# Substitutions in an antibody Fv against a Pseudomonas Knr4/Smi1-like protein

The target was a Knr4/Smi1-like domain-containing protein from Pseudomonas: MDRYEDLQPDKASGLLAKLETANAQVLAALTADHSQVPADYVAFMKELGWGEVGEAAYMLYEGLLTPDQVYDEDDELPLDGILLFGDDMQGYCSGFDTNNGWVVVDIDPVSREAHQVADSFSEYIREMLNDL

The starting Fv, with heavy (H:) and light (L:) chains each numbered sequentially: VH: EVKLHQSGAELVNPGASVKISCKAPGYDLKHYKMEWVKQRPGHGLEWIGEIAFESGSTNYNEKFKDKATFTADTSSNTAYMQLSSLTSDDSAVYYCAKNPFIYWGQGTTVTVSS VL: DIELTQSPSSMYASLGERVTITCKASQDIHKWLNWFQQKPGKSPKTLIYHADRLMDGVPSRFSGSGSGQDYSLIISSLEFEDMGIYYCLQHRNRLLTFGGGTKLELK

Modelled complex:
């Protein structure tokens, strides 16, 4: 249940202070819509939440979004099976590749190709926060 | 194609303020930062800071925190930089950029008269 | 602050030569480094992003390499249109910084 108890101080007064915990309907939809959604992502949304990380450092979405909900580009994106959870506000969006074991990918800001950057959300988010 | 369009050249008196605009098309990632850069002749490129468009959160280079103020208007996809208390050291070309400096504005020349 | 040291600050090269420009970071920047070209009177143009990824429309004679603290921009065979000033930028974290620039002139 408390996968991220060590990060609660950062939510109280640090990099995660602007996050809002996801409500029960969002949490329920995540698991109902996506039976294989990673438990560590759902736990993060429940324990810490979504929103802006730090000062313009990263944006975590409220739940998972499809590429057409995030990009203003038309319907020609080559991102089948990608579900997005956030972006760095610098053109790099991150998400899960649901066609490849829900590994974490970044979306290239020029080519729109997905590149695996982590095996899990927990690994990704902890590394991202440590780098801030 | 994403193109950034900046407001035109400014000739201003010492001690005055100037506000530079930078308009981006609304085609790209909805959550982005606008970067601001100063270039004086012979001085290369200096990062002034950034503003996150939707939240309005700002991050300033310490050198410019008392000089520049960023704002943004999400409805028009336009970012603004105000430079205050102008001196001759502020005469420069100012650029906006986005998607960590993948796309650049055309530049705005500010000349502080003597 | 993460400092970037570009080398050389200026150089002369002949058409057809291989040109290498380096950018050294004061700490590991994990390939979060871009390269720009600026011609006189023009805004900068991005050539390389993420250390080694080429922008669309940039000639294949340009390439980038590096990791950790050490990065290079390479022009495999210099052409006349490649004259100008080259800058690196890091965007690893908190404060973005530019290298000092490298002026590339025809010999």
């Amino acid at each position: 249940m408390d996968r991220y108890e060590d990060l609660q101080p950062d939510k109280a007064s640090g990099l995660l202070a602007k996050l809002e915990t996801a409500n029960a309907q969002v949490l329920a939809a995540l698991t109902a819509d996506h039976s294989q959604v990673p438990a560590d992502y759902v736990a993060f949304m429940k324990e810490l939440g979504w929103g802006e990380v730090g000062e313009a450092a990263y944006m975590l979405y409220e739940g998972l979004l499809t590429p057409d909900q995030v990009y203003d580009e038309d319907d020609e994106l080559p991102l089948d099976g990608i579900l997005l959870f956030g972006d760095d506000m610098q053109g790099y969006c991150s998400g899960f590749d649901t066609n490849n074991g829900w590994v974490v990918v970044d979306i290239d800001p020029v080519s729109r190709e997905a590149h695996q950057v982590a095996d899990s959300f927990s690994e990704y988010i902890r590394e991202m926060l440590n780098d801030l | 194609e994403v193109k950034l369009h900046q407001s035109g050249a400014e000739l201003v008196n010492p001690g005055a303020s100037v506000k530079i605009s930078c308009k981006a098309p609304g085609y790209d990632l909805k959550h982005y930062k606008m970067e601001w850069v100063k270039q004086r002749p012979g001085h290369g490129l200096e990062w002034i800071g950034e503003i996150a468009f939707e939240s309005g959160s700002t991050n300033y280079n310490e050198k410019f925190k008392d000089k520049a103020t960023f704002t943004a208007d999400t409805s028009s996809n336009t970012a603004y930089m105000q430079l205050s208390s102008l001196t001759s050291d502020d005469s420069a070309v100012y650029y906006c950029a986005k998607n960590p400096f993948i796309y650049w504005g055309q530049g705005t020349t500010v000349t502080v008269s003597s | 602050d993460i400092e970037l040291t570009q080398s050389p600050s200026s150089m002369y090269a002949s058409l057809g030569e291989r040109v290498t420009i380096t950018c050294k970071a004061s700490q590991d920047i994990h390939k979060w480094l871009n390269w720009f070209q600026q011609k006189p009177g023009k805004s900068p143009k991005t050539l390389i992003y993420h250390a080694d990824r080429l922008m669309d429309g940039v000639p294949s004679r340009f390439s980038g390499s590096g990791s950790g603290q050490d990065y290079s921009l390479i022009i495999s065979s210099l052409e006349f249109e490649d004259m100008g000033i080259y800058y690196c930028l890091q965007h690893r974290n908190r404060l973005l910084t530019f290298g000092g620039g490298t002026k590339l002139e025809l010999k």

Every structure and binding effect described here was predicted by computation, not measured.

## Variant 1: H:A52L, H:P100I and L:L96H

We begin with H:A52L, H:P100I and L:L96H, which together made the modelled interface deteriorate. Locally, each added something. In CDR-H2, H:L52 reached target M89 as well as A56 (residues without a prefix are always the target's). In CDR-H3, H:I100 kept the contact with Q90, added a backbone hydrogen bond to it and touched Y92. In CDR-L3, H:I100's partner Q90 also gained a hydrogen bond from L:H96.

But look elsewhere: H:S55 and H:S57 lost hydrogen bonds to E52 and K18, respectively, and H:L29 left V70. Perhaps the added bulk shifted the Fv. The starting design remained the incumbent, the best so far.

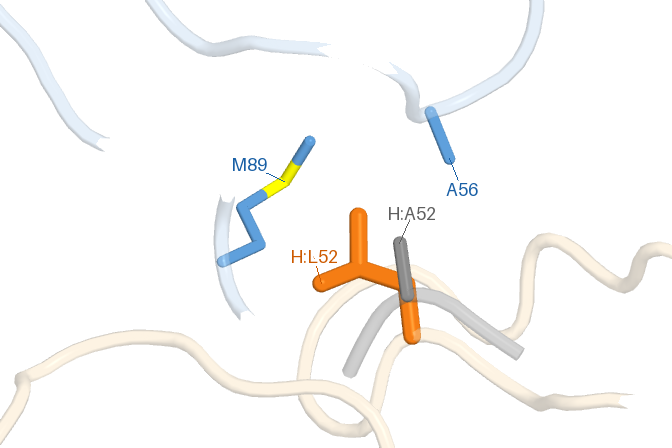
H:A52L near target A56 and M89, with the old side chain in gray, the new one in orange and target residues in blue. Only one of the repeated predictions is pictured each time, with dashes for its possible hydrogen bonds; some don't hold up in repeat predictions, and the text doesn't count them.

## Variant 2: H:D28E, H:L29G and H:K33D

For H:D28E, H:L29G and H:K33D, all in CDR-H1, the predicted effect was negative. H:E28 found a salt bridge with R112, but glycine at H:29 gave up the leucine's packing against V70, Y71 and G91. H:K33 had hydrogen-bonded to the backbone of A56 and rested against A56, M89 and Q90; aspartate held on to M89 alone.

The light chain picked up contacts with A56 and Q90, while CDR-H2 lost several. Reversing a charge near acidic D88 may have been costly, though this variant could not separate the three substitutions.

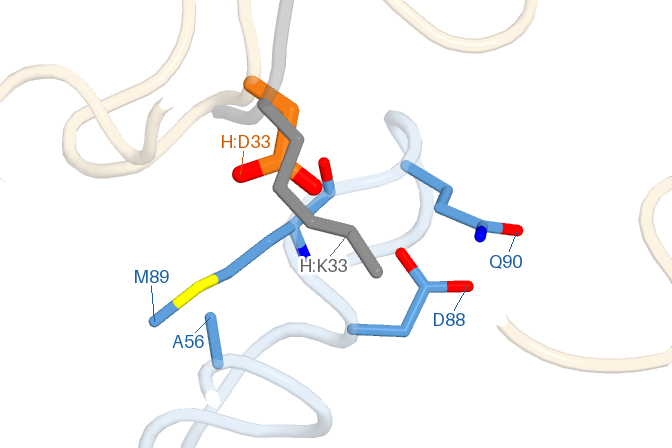
H:K33D with target A56, D88, M89 and Q90.

## Variant 3: H:D28Y

With H:D28Y alone, the modelled interface deteriorated. The aspartate had only grazed D72, and the tyrosine merely brushed V70, Y71 and D72. The ring found no firm partner, but these faint contacts did not explain the decline.

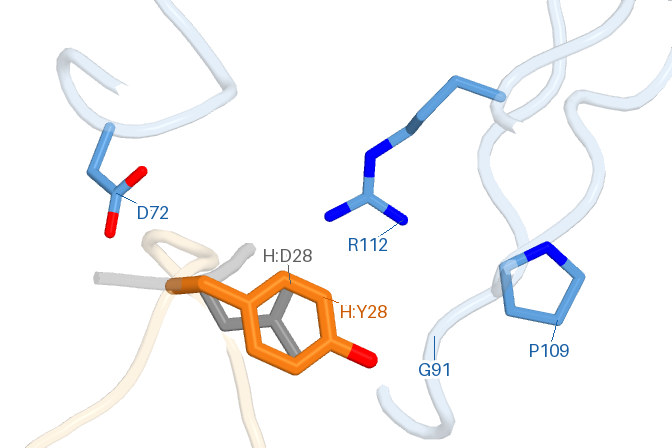
H:D28Y with target D72, G91, P109 and R112.

## Variant 4: H:E54Y

H:E54Y, in CDR-H2, had an essentially neutral predicted effect. The glutamate had made no lasting contact, whereas the tyrosine lay against M59, a reasonable partner for an aromatic ring. Meanwhile H:L29 lost Y71, H:A52 lost A56 and H:S57 lost its bond to K18. Gain and losses may have cancelled, and the incumbent stayed.

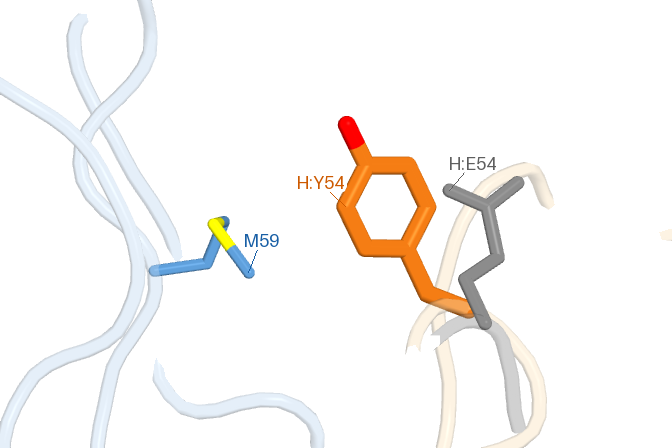
H:E54Y beside target M59.

## Variant 5: H:L29N

Next came H:L29N, and the modelled interface improved. The leucine had packed against V70, Y71 and G91; the asparagine only skimmed V70, D87 and C93, and H:A52 lost its contact with A56. A small polar amide might sit comfortably near D87, but the contacts themselves offered no explanation for the gain. This variant became the incumbent.

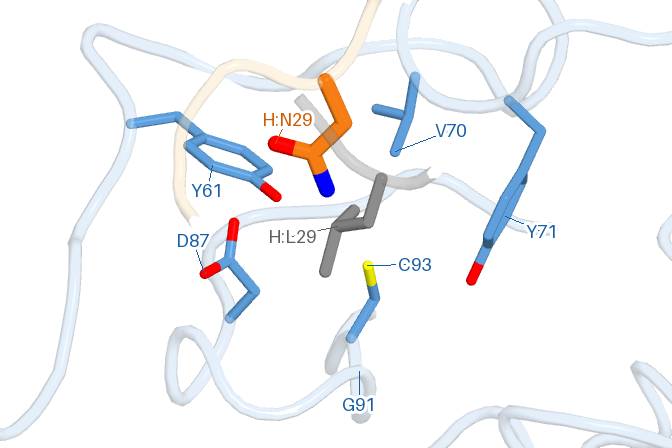
H:L29N among target Y61, V70, Y71, D87, G91 and C93.

## Variant 6: H:Y27Q, H:H31N and H:N99Q

Combining H:Y27Q, H:H31N and H:N99Q left the modelled interface about level with the incumbent's. H:27 grazed D72 before and after. Asparagine at H:31 kept the histidine's contact with M59, lost Y61 and hydrogen-bonded to D87. The longer H:Q99 touched G91 in addition to Q90. These amides seemed to be workable alternatives as a set, but none was carried forward.

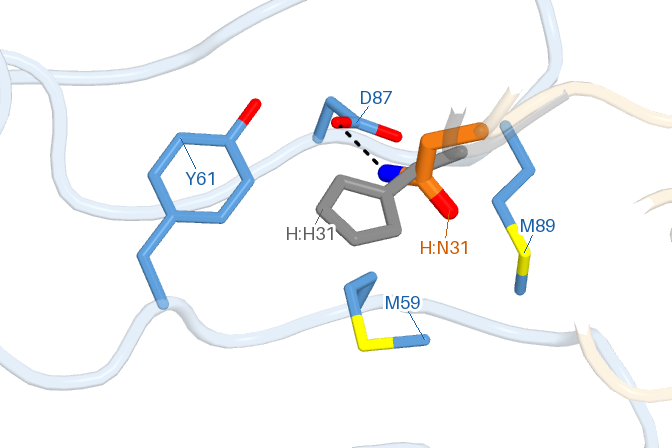
H:H31N with target M59, Y61, D87 and M89.

## Variant 7: L:D56G

In CDR-L2, L:D56G made little predicted difference. The aspartate had just brushed V110, and glycine made no stable contact. Elsewhere, the H:D28 backbone bonded to R112, H:N29 met Y71 and H:I102 met V110, while H:N59 lost a hydrogen bond to the E55 backbone. L:56 appeared to be peripheral, and the aspartate was kept.

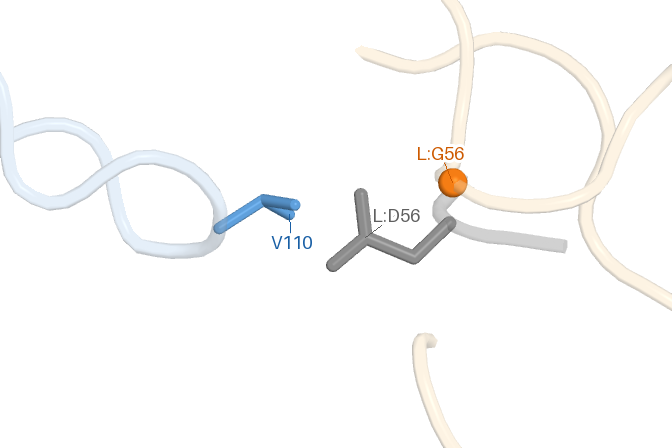
L:D56G near target V110.

## Variant 8: H:N99R, H:P100F and H:I102V

Rebuilding CDR-H3 with H:N99R, H:P100F and H:I102V had a negative predicted effect. H:R99 still touched Q90 and added a hydrogen bond to the P109 backbone, but brought its positive charge close to R112. H:F100 spread from Q90 onto Y92 and P109. The shorter H:V102 lost the isoleucine's hold on P109, and H:N59 lost its bond to E55.

Repulsion, crowding and lost hydrophobic contact were all plausible causes. The set was dropped.

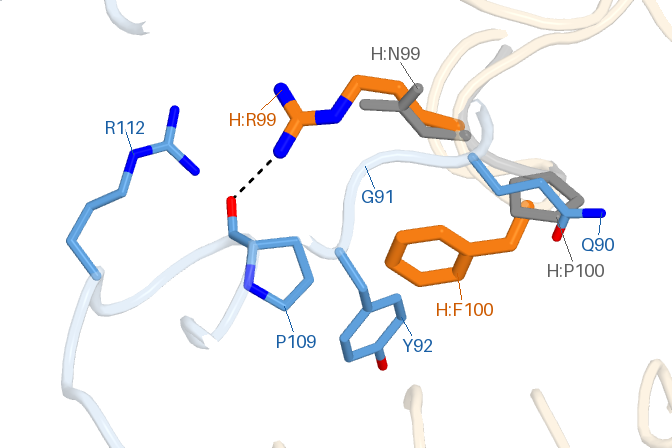
H:P100F and H:N99R with target Q90, G91, Y92, P109 and R112.

## Variant 9: H:K33L

Under the single substitution H:K33L, the modelled interface deteriorated sharply. No reliable bound arrangement emerged, so there were no new contacts to inspect.

Consider what the lysine had supplied: an amine able to bond to the A56 backbone, and a long aliphatic stem alongside A56, M89 and Q90. Leucine offers the hydrocarbon without the reach or the charge. Taken with the aspartate in variant 2, this suggested that H:33 needed a long side chain ending in a positive hydrogen-bond donor.

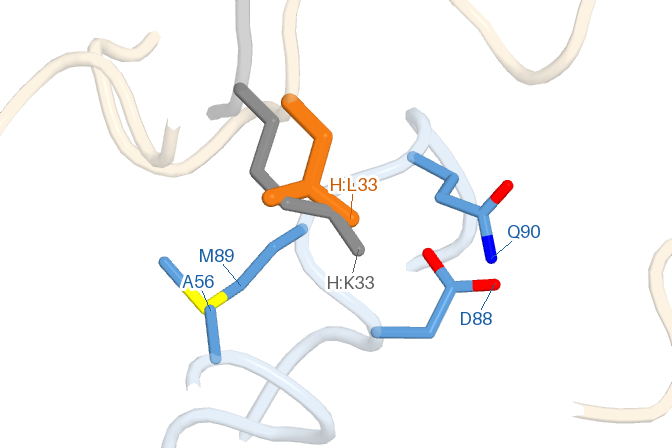
H:K33L with target A56, D88, M89 and Q90.

## Variant 10: H:D28K

The predicted effect of H:D28K was positive. Where aspartate had skimmed V70 and D72, lysine hydrogen-bonded to the backbones of D68 and Y71, lay against Q69 and D72, and bonded to D72 through its own backbone. H:N29 also gained a hydrogen bond to D87, and L:R94 replaced H:N59 as partner to the E55 backbone.

Why lysine? This stretch, at the end of a target helix, was acidic and offered backbone carbonyls. A flexible, positive donor probably suited it better than aspartate, glutamate or tyrosine. The new incumbent carried H:K28 and H:N29.

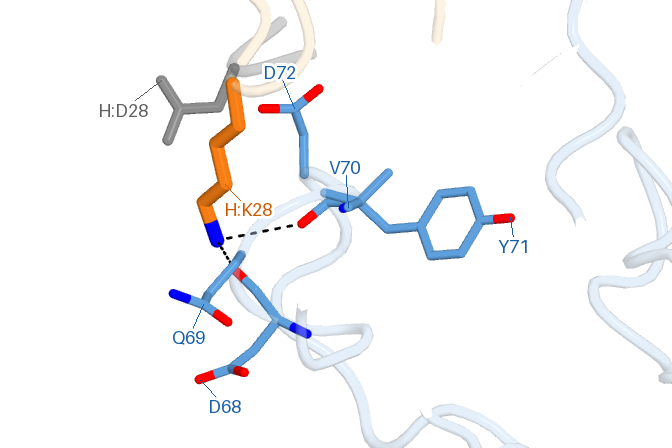
H:D28K with target D68, Q69, V70, Y71 and D72.

## Variant 11: H:Y32N

H:Y32N had a strongly negative predicted effect. Both tyrosine and asparagine made only glancing contact with M89, so the informative changes lay elsewhere. H:K28 lost its bond to Y71 and its packing against D72, and L:R94 let go of E55, although H:N29 gained a backbone bond to V70. The ring may have been supporting the shape of CDR-H1, which would let it matter while hardly meeting the target.

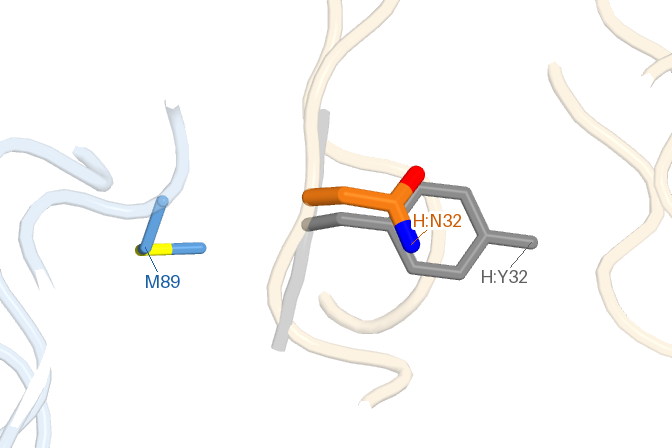
H:Y32N near target M89.

## Variant 12: H:Y32G, H:S55G and H:Y103R

With H:Y32G, H:S55G and H:Y103R together, the modelled interface deteriorated greatly. None of the new residues held a contact: the serine's hydrogen bond to E52 disappeared, as did the tyrosines' light touches on M89 and P109. L:M55 gained V110, but H:K28 lost Q69 and its bonds to Y71 and D72.

Once more, removing the H:32 ring coincided with a loosened H:K28. That fitted a supporting role, though the other substitutions could have contributed.

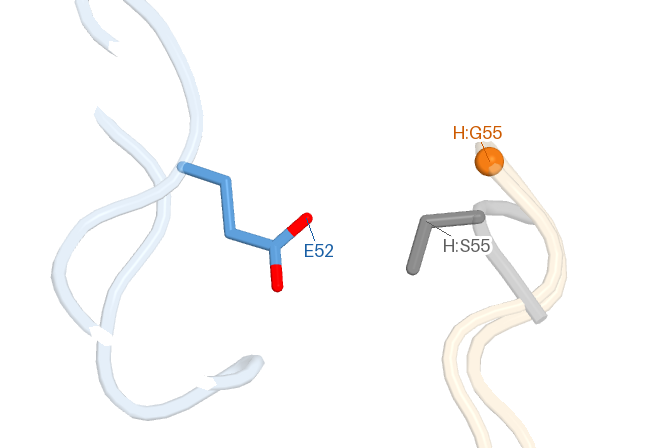
H:S55G beside target E52.

## Variant 13: H:E54Y

H:E54Y, now tried on the incumbent with H:K28 and H:N29, left the modelled interface practically unchanged. This time neither glutamate nor tyrosine engaged the target, and the only gain was L:M55 against V110. In both backgrounds, then, the ring brought no predicted benefit, and the glutamate stayed.

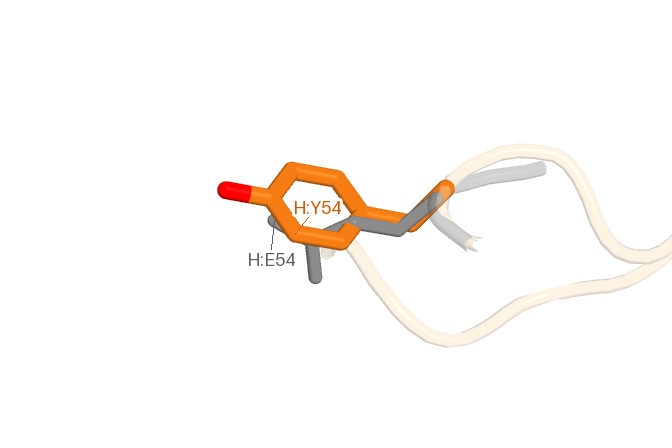
H:E54Y, with no target residue close enough to be drawn.

## Variant 14: H:N29F

When H:N29F was introduced, the modelled interface deteriorated. The asparagine had touched V70 and hydrogen-bonded to D87; phenylalanine kept V70 and added Y61, but could not make that bond. L:M55 again gained V110, while neighbouring H:K28 lost Q69. The ring may have been too bulky for this spot, with the lost bond possibly adding to the cost. The incumbent stood.

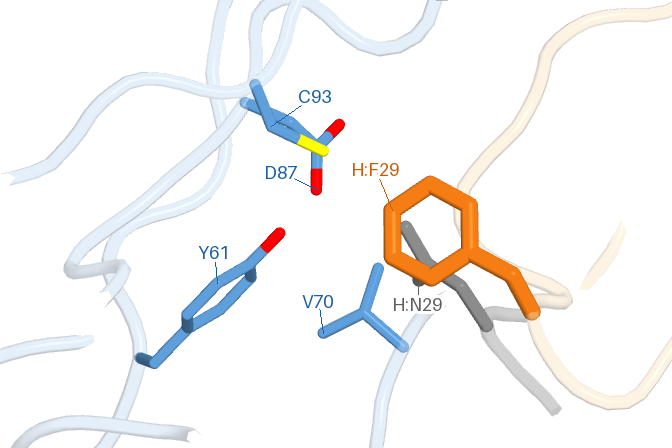
H:N29F with target Y61, V70, D87 and C93.

## Variant 15: H:N29L, H:P100A and L:H30K

H:N29L, H:P100A and L:H30K jointly had a positive predicted effect. The restored H:L29 gave up the bond to D87 and nestled against Y61 and V70, while H:H31 took up a bond to D87 and H:K28 gained packing against V70 and Y71. H:A100 kept the proline's contact with Q90. In CDR-L1, where histidine had made no lasting contact, L:K30 formed a salt bridge with D131. L:H91 and L:R94 lost hydrogen bonds to Q90 and E55, respectively.

The salt bridge is a tempting explanation, but it was never tested alone. Nor did this show that leucine beat asparagine, which had won the direct comparison in variant 5. All three substitutions entered the incumbent.

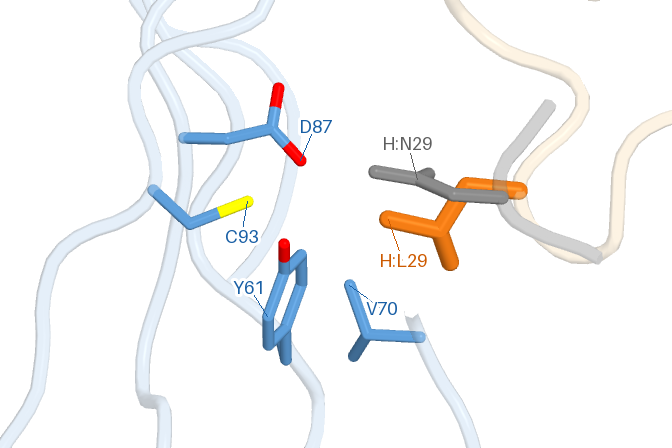
H:N29L with target Y61, V70, D87 and C93.

## The final design and what this target wants

Variant 15 was the best overall: VH: EVKLHQSGAELVNPGASVKISCKAPGYKLKHYKMEWVKQRPGHGLEWIGEIAFESGSTNYNEKFKDKATFTADTSSNTAYMQLSSLTSDDSAVYYCAKNAFIYWGQGTTVTVSS VL: DIELTQSPSSMYASLGERVTITCKASQDIKKWLNWFQQKPGKSPKTLIYHADRLMDGVPSRFSGSGSGQDYSLIISSLEFEDMGIYYCLQHRNRLLTFGGGTKLELK

Its modelled interface was confidently predicted and greatly improved over the start. Since H:29 had returned to leucine, the net substitutions were H:D28K, H:P100A and L:H30K.

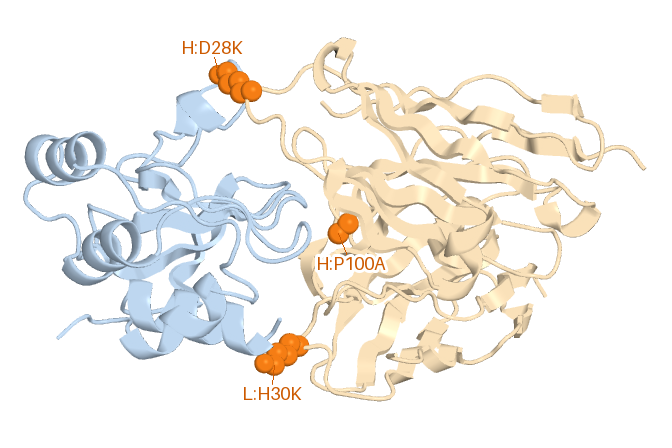
The whole final complex, with the target in pale blue, the binder in pale orange and side chains that differ from the start as orange spheres.

Above all, the predictions favored long, positive side chains facing the target's acids and backbone carbonyls. Single substitutions supported H:K33 at A56, M89 and Q90, and H:K28 at the stretch from D68 to D72. The final model also paired L:K30 and L:R92 with D131, and L:R53 with D108.

Around these sat hydrogen-bonding side chains: H:H31 at D87, H:S55 and H:S57 at E52 and K18, and H:N59 at the E55 backbone. Hydrophobic contact came from H:I102, L:Y49 and L:M55 over P109 and V110, and from L:W32 against Y92. The predictions favored a medium-sized asparagine or leucine at H:29, a compact residue at H:100 beside Q90, and the tyrosine at H:32, probably as loop support.

They argued against replacing H:K33, shrinking H:Y32 and putting aromatic rings at H:28 or H:29. Less certainly, because the evidence came from combined substitutions, they disfavored bulk at H:52 or H:100 and a positive charge at H:99, near R112.